Target, a PIN domain-containing protein from Nitrospirota: MVIIDTGPIVAFFDESEPSHEICKSTLKKIKVPLLTSWPVLTESFYLLGDWRKGQSELWDFIIAGGLNVYDIPSSDFGRLRDLMEKYSDKPMDLADATLVLIAEIQKIKTVFTLDRDDFYLYRPKHFTHFNIIPG

Starting nanobody, numbered sequentially along the chain: EVQLVESGGGLVQTGDSLRLSCAASGSDLHPPAMAWFRQAPGKQRELVARVDEDGRAAYADFAKVRFTISRDTAKQTVYLQMSSLRPEDTAVYYCAVVNLFLLYWGQGTQVTVSS

Backbone model:
């Protein structure tokens, strides 16, 4: 699996985004399922908000199974808080915290993000660094 | 581009079975998911079932008992086996395929269930 962040989702569904072409070409290389979180989707739908066709296309994509959403149980909320406190100087937002948590639980090393500098700093349990794409 | 060809629809009686097929073709075809949707007259299009590359399926509540989705990865084909059909299953059934972060739709195949 590959973890996907808000930036690539928005860049793919909004052709006017400067990163549209790089995210499109990166997606062609991904042969494994995509995984994300509800905070990432909340951000993605918000950023697509003025483009109702994009929001509808994102919904259809999720419903058809193109994007998997990890359901974080309440027993893991303490770890989310600890991550946000650990990276408070950055600061880490909730969406980033959920992606780091998912990487720890699911043991997924690869993240698809446009925030390379941020994800380079994160140190999930079990990994030295994320493998960040696009590379 | 991905092209989708549905088949297997038709007119049947209550209690009958039907098997829908959808063959996908195109370049760079590595679909992480394939699905069936339906649209009854006057209603919005709704998910019937979806299946991933590992054969894991998810079903709408109305479909869980009576319908089975499956895929043949070698043929890039998704099937919907429909059993114990009812008049309320009357709809246009659409194949949907995810490929390269795009969702492709078939033209639809009509299923009509008479009393």
């Amino acid at each position: 699996m590959v973890i996907i962040d808000t930036g690539p989702i928005v860049a793919f569904f909004d052709e006017s985004e400067p990163s549209h072409e790089i995210c499109k070409s990166t997606l062609k290389k991904i042969k494994v399922p995509l995984l994300t979180s509800w905070p990432v989707l909340t951000e993605s739908f918000y950023l697509l908000g003025d483009w109702r066709k994009g929001q509808s296309e994102l919904w259809d994509f999720i419903i058809a199974g193109g994007l998997n959403v990890y359901d974080i149980p309440s027993s893991d909320f303490g770890r989310l808080r600890d991550l946000m406190e650990k990276y408070s100087d950055k600061p880490m937002d909730l969406a980033d915290a959920t992606l780091v948590l998912i990487a720890e639980i699911q043991k997924i090393k690869t993240v698809f993000t446009l925030d390379r500098d941020d994800f380079y700093l994160y140190r999930p349990k079990h990994f030295t660094h994320f493998n960040i794409i696009p590379g | 581009e991905v092209q989708l060809v549905e088949s297997g629809g038709g007119l049947v009686q209550t209690g009958d079975s039907l098997r829908l097929s959808c063959a996908a073709s195109g370049s760079d075809l590595h679909p992480p998911a394939m699905a069936w949707f339906r649209q009854a007259p006057g209603k919005q299009r709704e998910l019937v079932a979806r299946v991933d590359e590992d054969g894991r399926a998810a079903y709408a509540d109305f479909a869980k008992v009576r319908f089975t989705i499956s895929r043949d990865t070698a043929k890039q084909t998704v099937y919907l086996q429909m059993s114990s059909l009812r008049p309320e299953d009357t709809a246009v059934y659409y194949c949907a395929v995810v490929n390269l972060f795009l969702l492709y739709w078939g033209q639809g195949t009509q299923v009509t269930v008479s009393s």

All structures and outcomes here are predicted, and none rests on a binding measurement.

## Design 1

The first substitutions are E53->N + L100->E + F101->N. In the binder's CDR2, E53 grazes target K31. In CDR3, L100 rests against target K28, and F101 sits among the target's hydrophobic I4, I9, F12, F13, L27, L34 and F61.

The design ranks higher than the start and becomes the running best. N53 has no lasting contact, while E100 keeps target K28 and forms a salt bridge with K31. N101 lies against target L27 and L34 and hydrogen-bonds to the backbone of L27 and I30. Elsewhere, binder L102 gains target K28, A33 loses target G65, and L103 loses target A64. The new polar bonds may outweigh the lost aromatic packing, though no substitution can be credited alone.

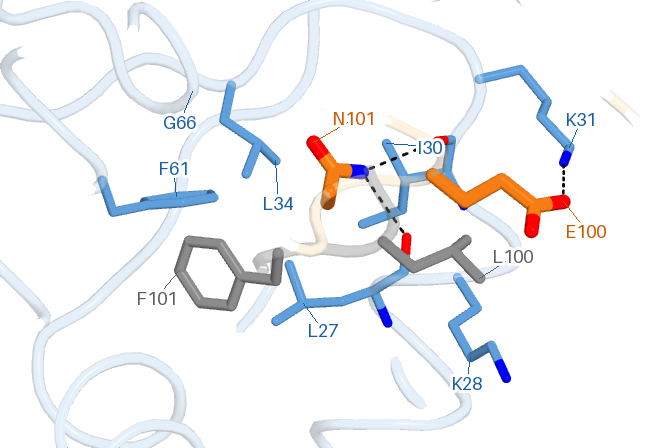
F101->N and L100->E near target L27, K28, I30 and K31, with old side chains gray, new ones orange and target residues blue. Here and below, any dashes link polar atoms that lie close in one sampled model; the text goes by what most predictions agree on, which may be fewer bonds.

## Design 2

V98->S + L102->I changes two CDR3 residues: V98 touches target A64 and G66, and L102 touches target F12 and K28.

Predicted affinity is far lower than for the running best, and no reliable binding pose emerges. Serine may be too small and polar for the spot valine fills, although isoleucine's different branching could also matter.

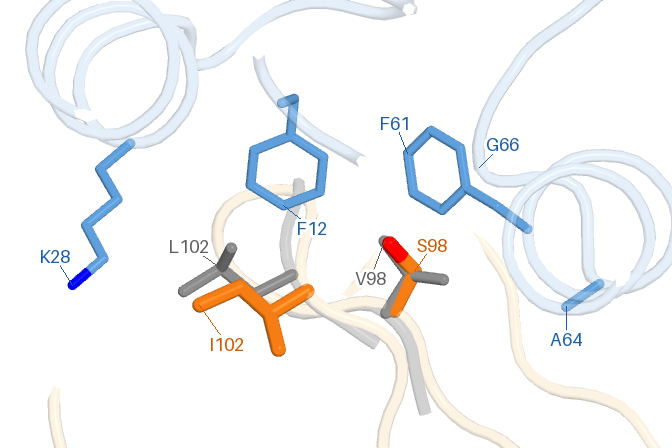
V98->S and L102->I with target F12, K28, A64 and G66.

## Design 3

Next comes R50->Y + L102->F. Binder R50, in CDR2, hydrogen-bonds to the backbone of target I63 and lies against A64 and G65. Binder L102 meets target F12 and K28.

This design ranks far worse and cannot be placed on the target with confidence. Target I63 lies near a helix end, where exposed backbone carbonyls suit arginine, so losing R50 is a plausible cause.

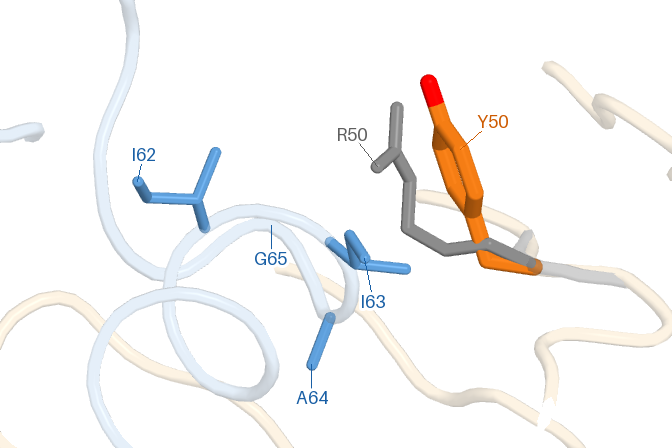
R50->Y laid onto the earlier design's pose, beside target I63, A64 and G65.

## Design 4

R50->I + E100->N + N101->T replaces the binder residues that bond, respectively, to the target's I63 backbone, K31 side chain, and L27 and I30 backbone.

The result is expected to be a much weaker binder, with an uncertain pose. Disturbing these polar links together may leave too little to orient the nanobody.

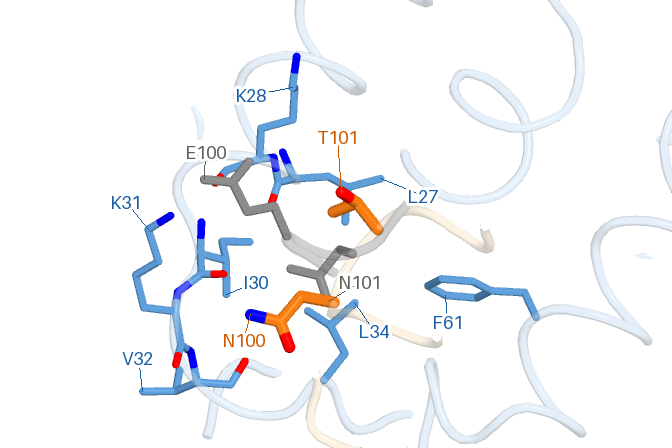
N101->T and E100->N overlaid on the earlier design's pose, near target L27, I30 and K31.

## Design 5

In A33->I + R50->V + L102->M, the CDR1 residue A33 only brushes target A64. Binder R50 holds the target's I63 backbone, and L102 leans on target F12 and K28.

The design ranks far lower, without a dependable pose. Valine cannot supply arginine's hydrogen bond, which may explain the drop, but the other substitutions could contribute.

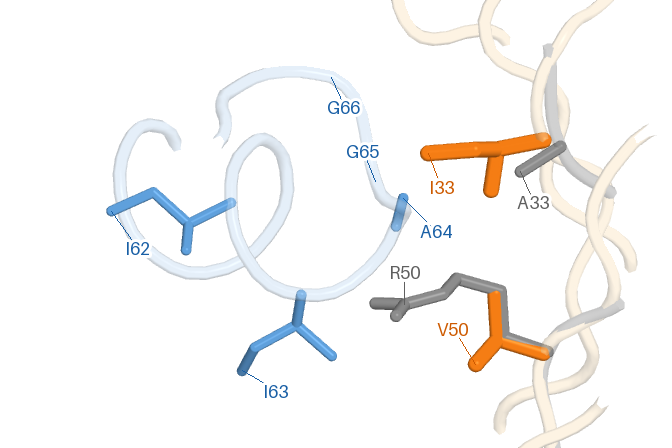
R50->V and A33->I placed on the earlier design's pose, with target I63, A64 and G65.

## Design 6

N101->I + L102->V alters neighbours in CDR3. N101 bonds to the backbone of target L27 and I30, while L102 contacts target F12 and K28.

It is predicted to bind much worse, and its placement is unresolved. Isoleucine probably offers neither asparagine's hydrogen bonds nor the broad packing of the original phenylalanine.

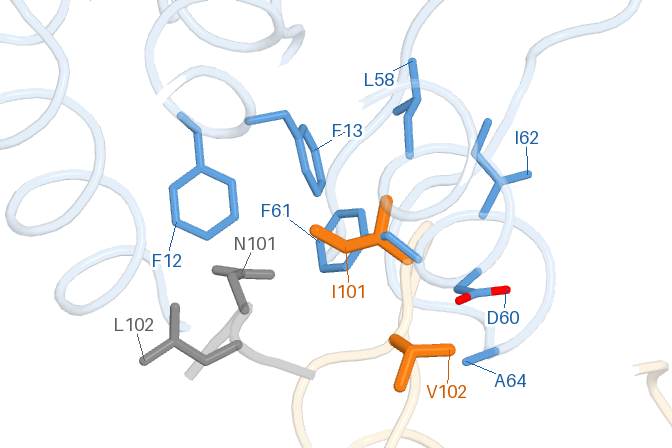
N101->I and L102->V superimposed on the earlier design's pose, near target F12, F13 and F61.

## Design 7

L29->V + L102->E pairs a CDR1 position that has no lasting target contact with the leucine resting on target F12 and K28.

The design ranks about the same, so the running best is unchanged. V29 also lacks a stable contact, and E102 only skims target F61. The packing of L102 therefore seems dispensable, which points toward the accompanying substitutions in designs 2, 3, 5 and 6.

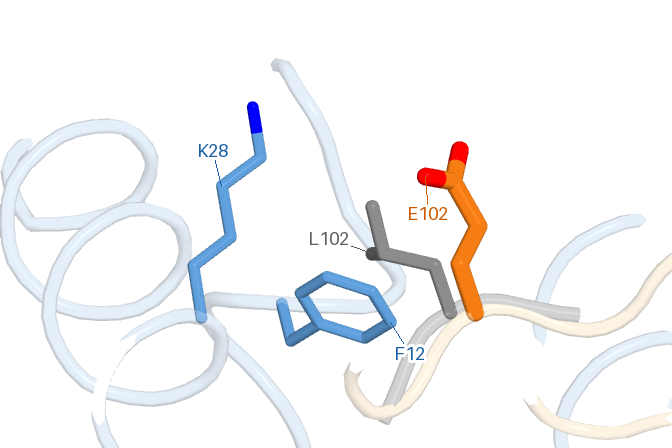
L102->E beside target F12 and K28.

## Design 8

L29->V + E100->Q repeats the CDR1 substitution and neutralizes the glutamate that touches target K28 and pairs with K31.

Predicted affinity is essentially level, and neither substitution is kept. V29 again makes no steady contact, and Q100 only brushes target L27, K28 and K31. The salt bridge apparently adds little, perhaps because water competes for both charges.

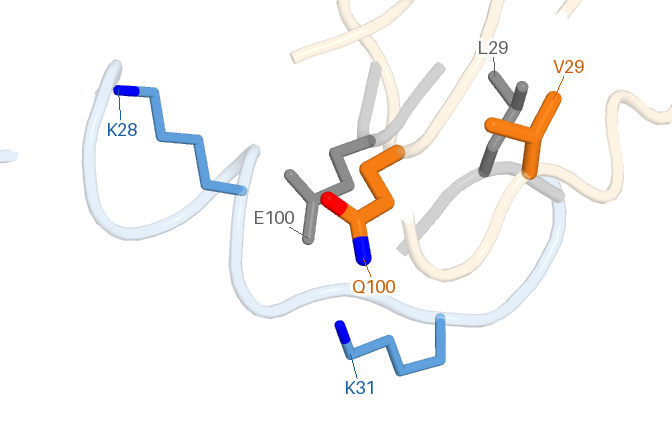
E100->Q and L29->V with target K28 and K31.

## Design 9

With N101->H + L103->R, the binder changes its link to the backbone of target L27 and I30, along with a CDR3 leucine lying against target D60 and F61.

The design ranks far worse and yields no trustworthy pose. Histidine may not match asparagine's bonding geometry, and arginine may suit target F61 poorly despite the acidic D60 beside it.

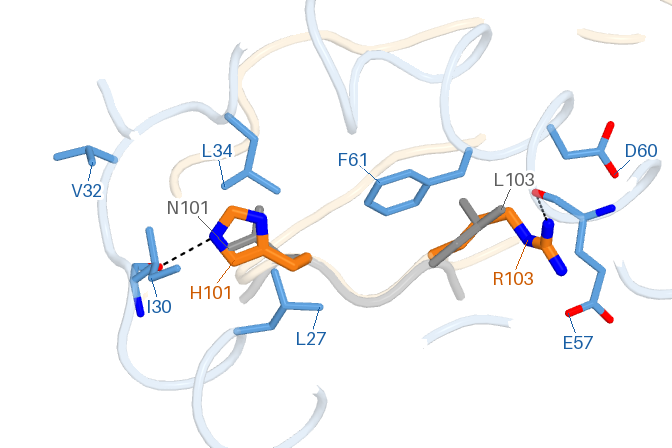
N101->H and L103->R with target L27, I30, D60 and F61.

## Design 10

N101->E + L103->A revisits the same asparagine, bonded to target L27 and I30, and the same leucine, on target D60 and F61.

A much weaker binder is expected, and the complex is poorly defined. Glutamate's charged side chain cannot donate hydrogen bonds to backbone carbonyls, and alanine has little reach, so either could be responsible.

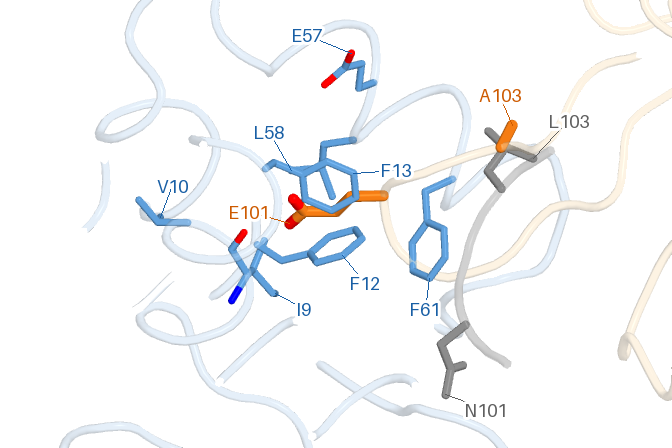
N101->E and L103->A laid onto the earlier design's pose, near target F12, F13 and F61.

## Design 11

The substitutions are R50->K + L102->M + L103->I. The old residues contact target I63 to G65, F12 and K28, and D60 and F61, respectively.

Although each substitution is conservative, the design ranks far lower and has no convincing pose. Shape may matter here: lysine keeps the charge but lacks arginine's flat hydrogen-bonding group, and isoleucine branches closer to the backbone than leucine.

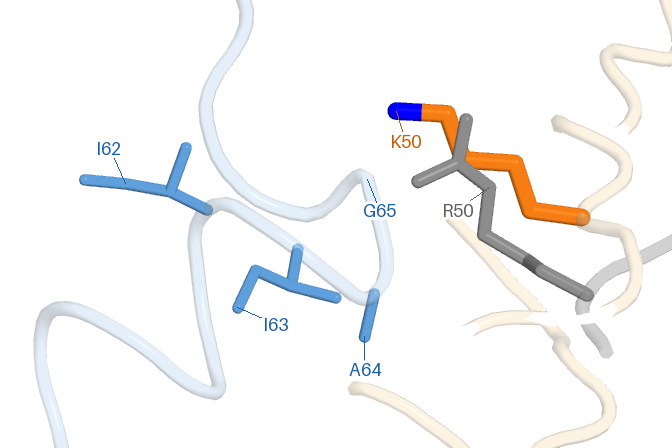
R50->K beside target I63, A64 and G65.

## Design 12

L102->F + L103->S replaces adjacent leucines, the first on target F12 and K28 and the second on target D60 and F61.

Predicted affinity is much lower, with no reliable pose. Serine probably gives up useful nonpolar contact with target F61, though phenylalanine's bulk might also crowd the loop.

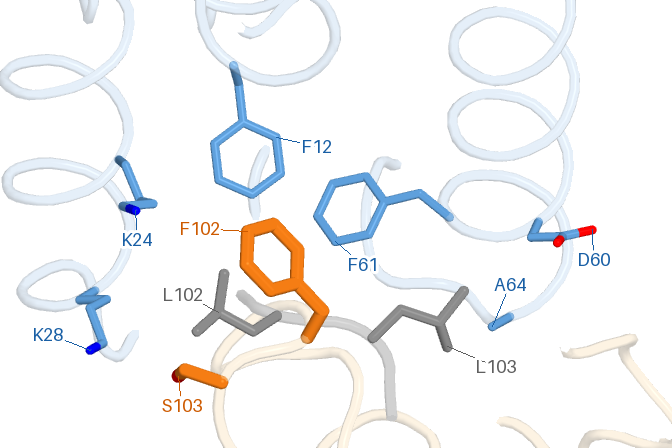
L102->F and L103->S with target F12, K28, D60 and F61.

## Design 13

In A58->L + V98->I, the CDR2 residue A58 has no stable target contact, while V98 sits against target A64 and G66.

The design is predicted to bind far better and becomes the running best. I98 keeps valine's contacts and also reaches target F61, whereas L58 gains no lasting contact. Fuller hydrophobic packing by I98 is the likely reason, but an indirect effect of L58 cannot be excluded.

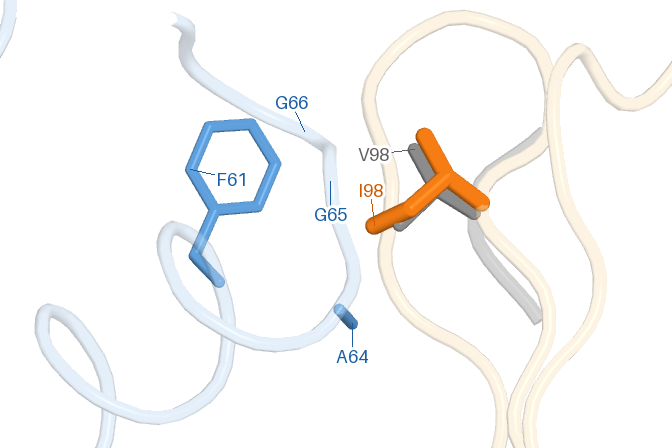
V98->I with target F61, A64 and G66.

## Design 14

A33->H + R56->N builds on design 13. Binder A33 grazes target A64, and R56, in CDR2, has no persistent partner on the target.

This design ranks higher and takes over as the running best. H33 rests against target G65 and hydrogen-bonds to its backbone, while N56 makes no steady contact. Glycine leaves its backbone accessible, so the new bond plausibly explains the gain, though H33 is not tested alone.

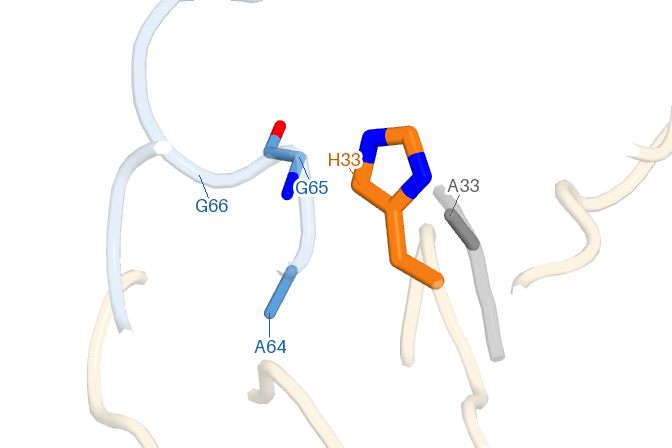
A33->H beside target A64, G65 and G66.

## Design 15

R50->Y + L102->Q replaces the arginine that bonds to target I63 and touches A64 and G65, plus the leucine on target F12 and K28.

Against design 14, it ranks far worse. Y50 retains only target G65, Q102 retains only target F12, and binder I98 loses target G66. The missing bond to target I63 again suggests that R50 anchors the interface.

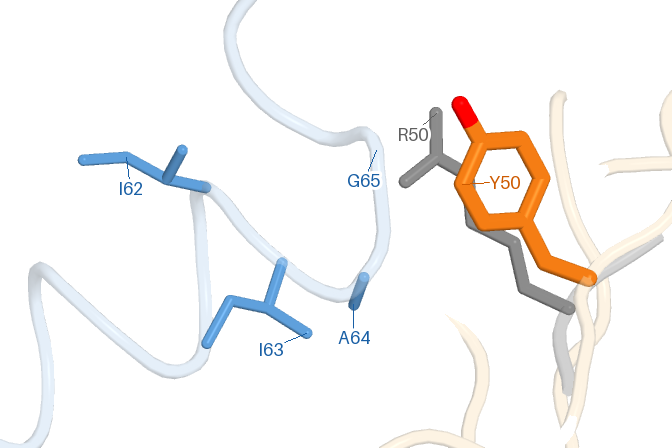
R50->Y with target I63, A64 and G65.

## Design 16

R50->E + L102->Y + L103->V changes the binder's contacts with target I63 to G65, F12 and K28, and D60 and F61, respectively.

It is expected to be a far weaker binder than the running best, and its pose is uncertain. Glutamate is probably a poor partner for backbone carbonyls, and valine may fall short of target F61.

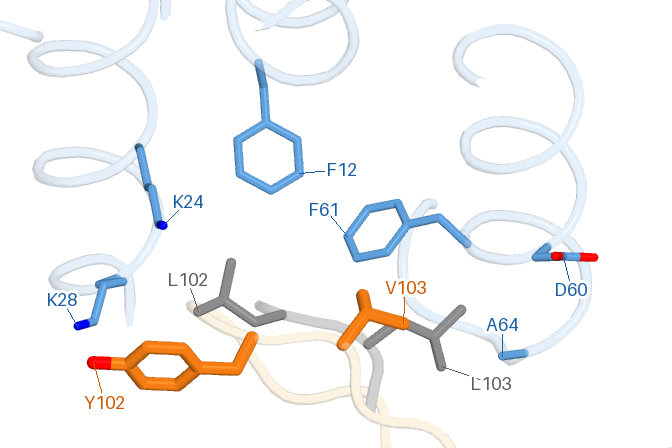
L103->V and L102->Y overlaid on the earlier design's pose, near target F12, K28, D60 and F61.

## The overall best

Design 14 is the overall best and is predicted to bind far better than the start. It carries A33->H + E53->N + R56->N + A58->L + V98->I + L100->E + F101->N, and its interface is modelled with confidence.

Final sequence: EVQLVESGGGLVQTGDSLRLSCAASGSDLHPPHMAWFRQAPGKQRELVARVDNDGNALYADFAKVRFTISRDTAKQTVYLQMSSLRPEDTAVYYCAVINENLLYWGQGTQVTVSS

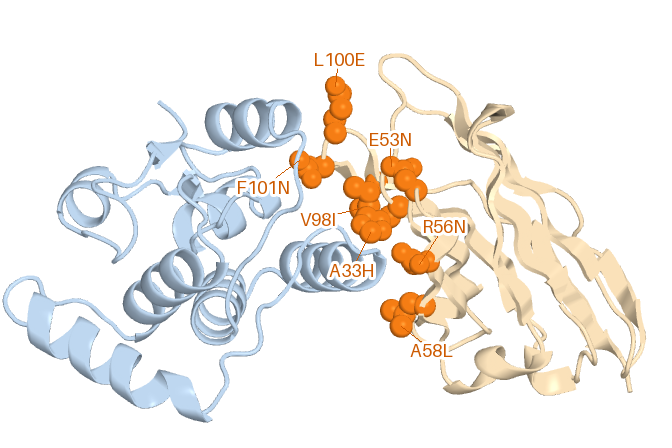
The final complex, with the target pale blue, the binder pale orange and side chains that differ from the start as orange spheres.

## What this target wants

The predictions favor hydrogen bonds to the target's backbone: binder R50 to target I63, H33 to target G65, and N101 to target L27 and I30. They also favor nonpolar cover along target D60 to G66. Binder I98 covers target F61, A64 and G66, and L103 covers target D60 and F61. The framework residues F37, L47 and W105, never varied, add contact along that stretch.

Binder positions 100 and 102 look more tolerant, accepting glutamine and glutamate respectively. The changes to avoid are replacing R50, N101 or L103, even with similar residues, and putting a small polar residue at 98. Every design that does so ranks far lower, although each also carries other substitutions, so the individual roles remain inferences.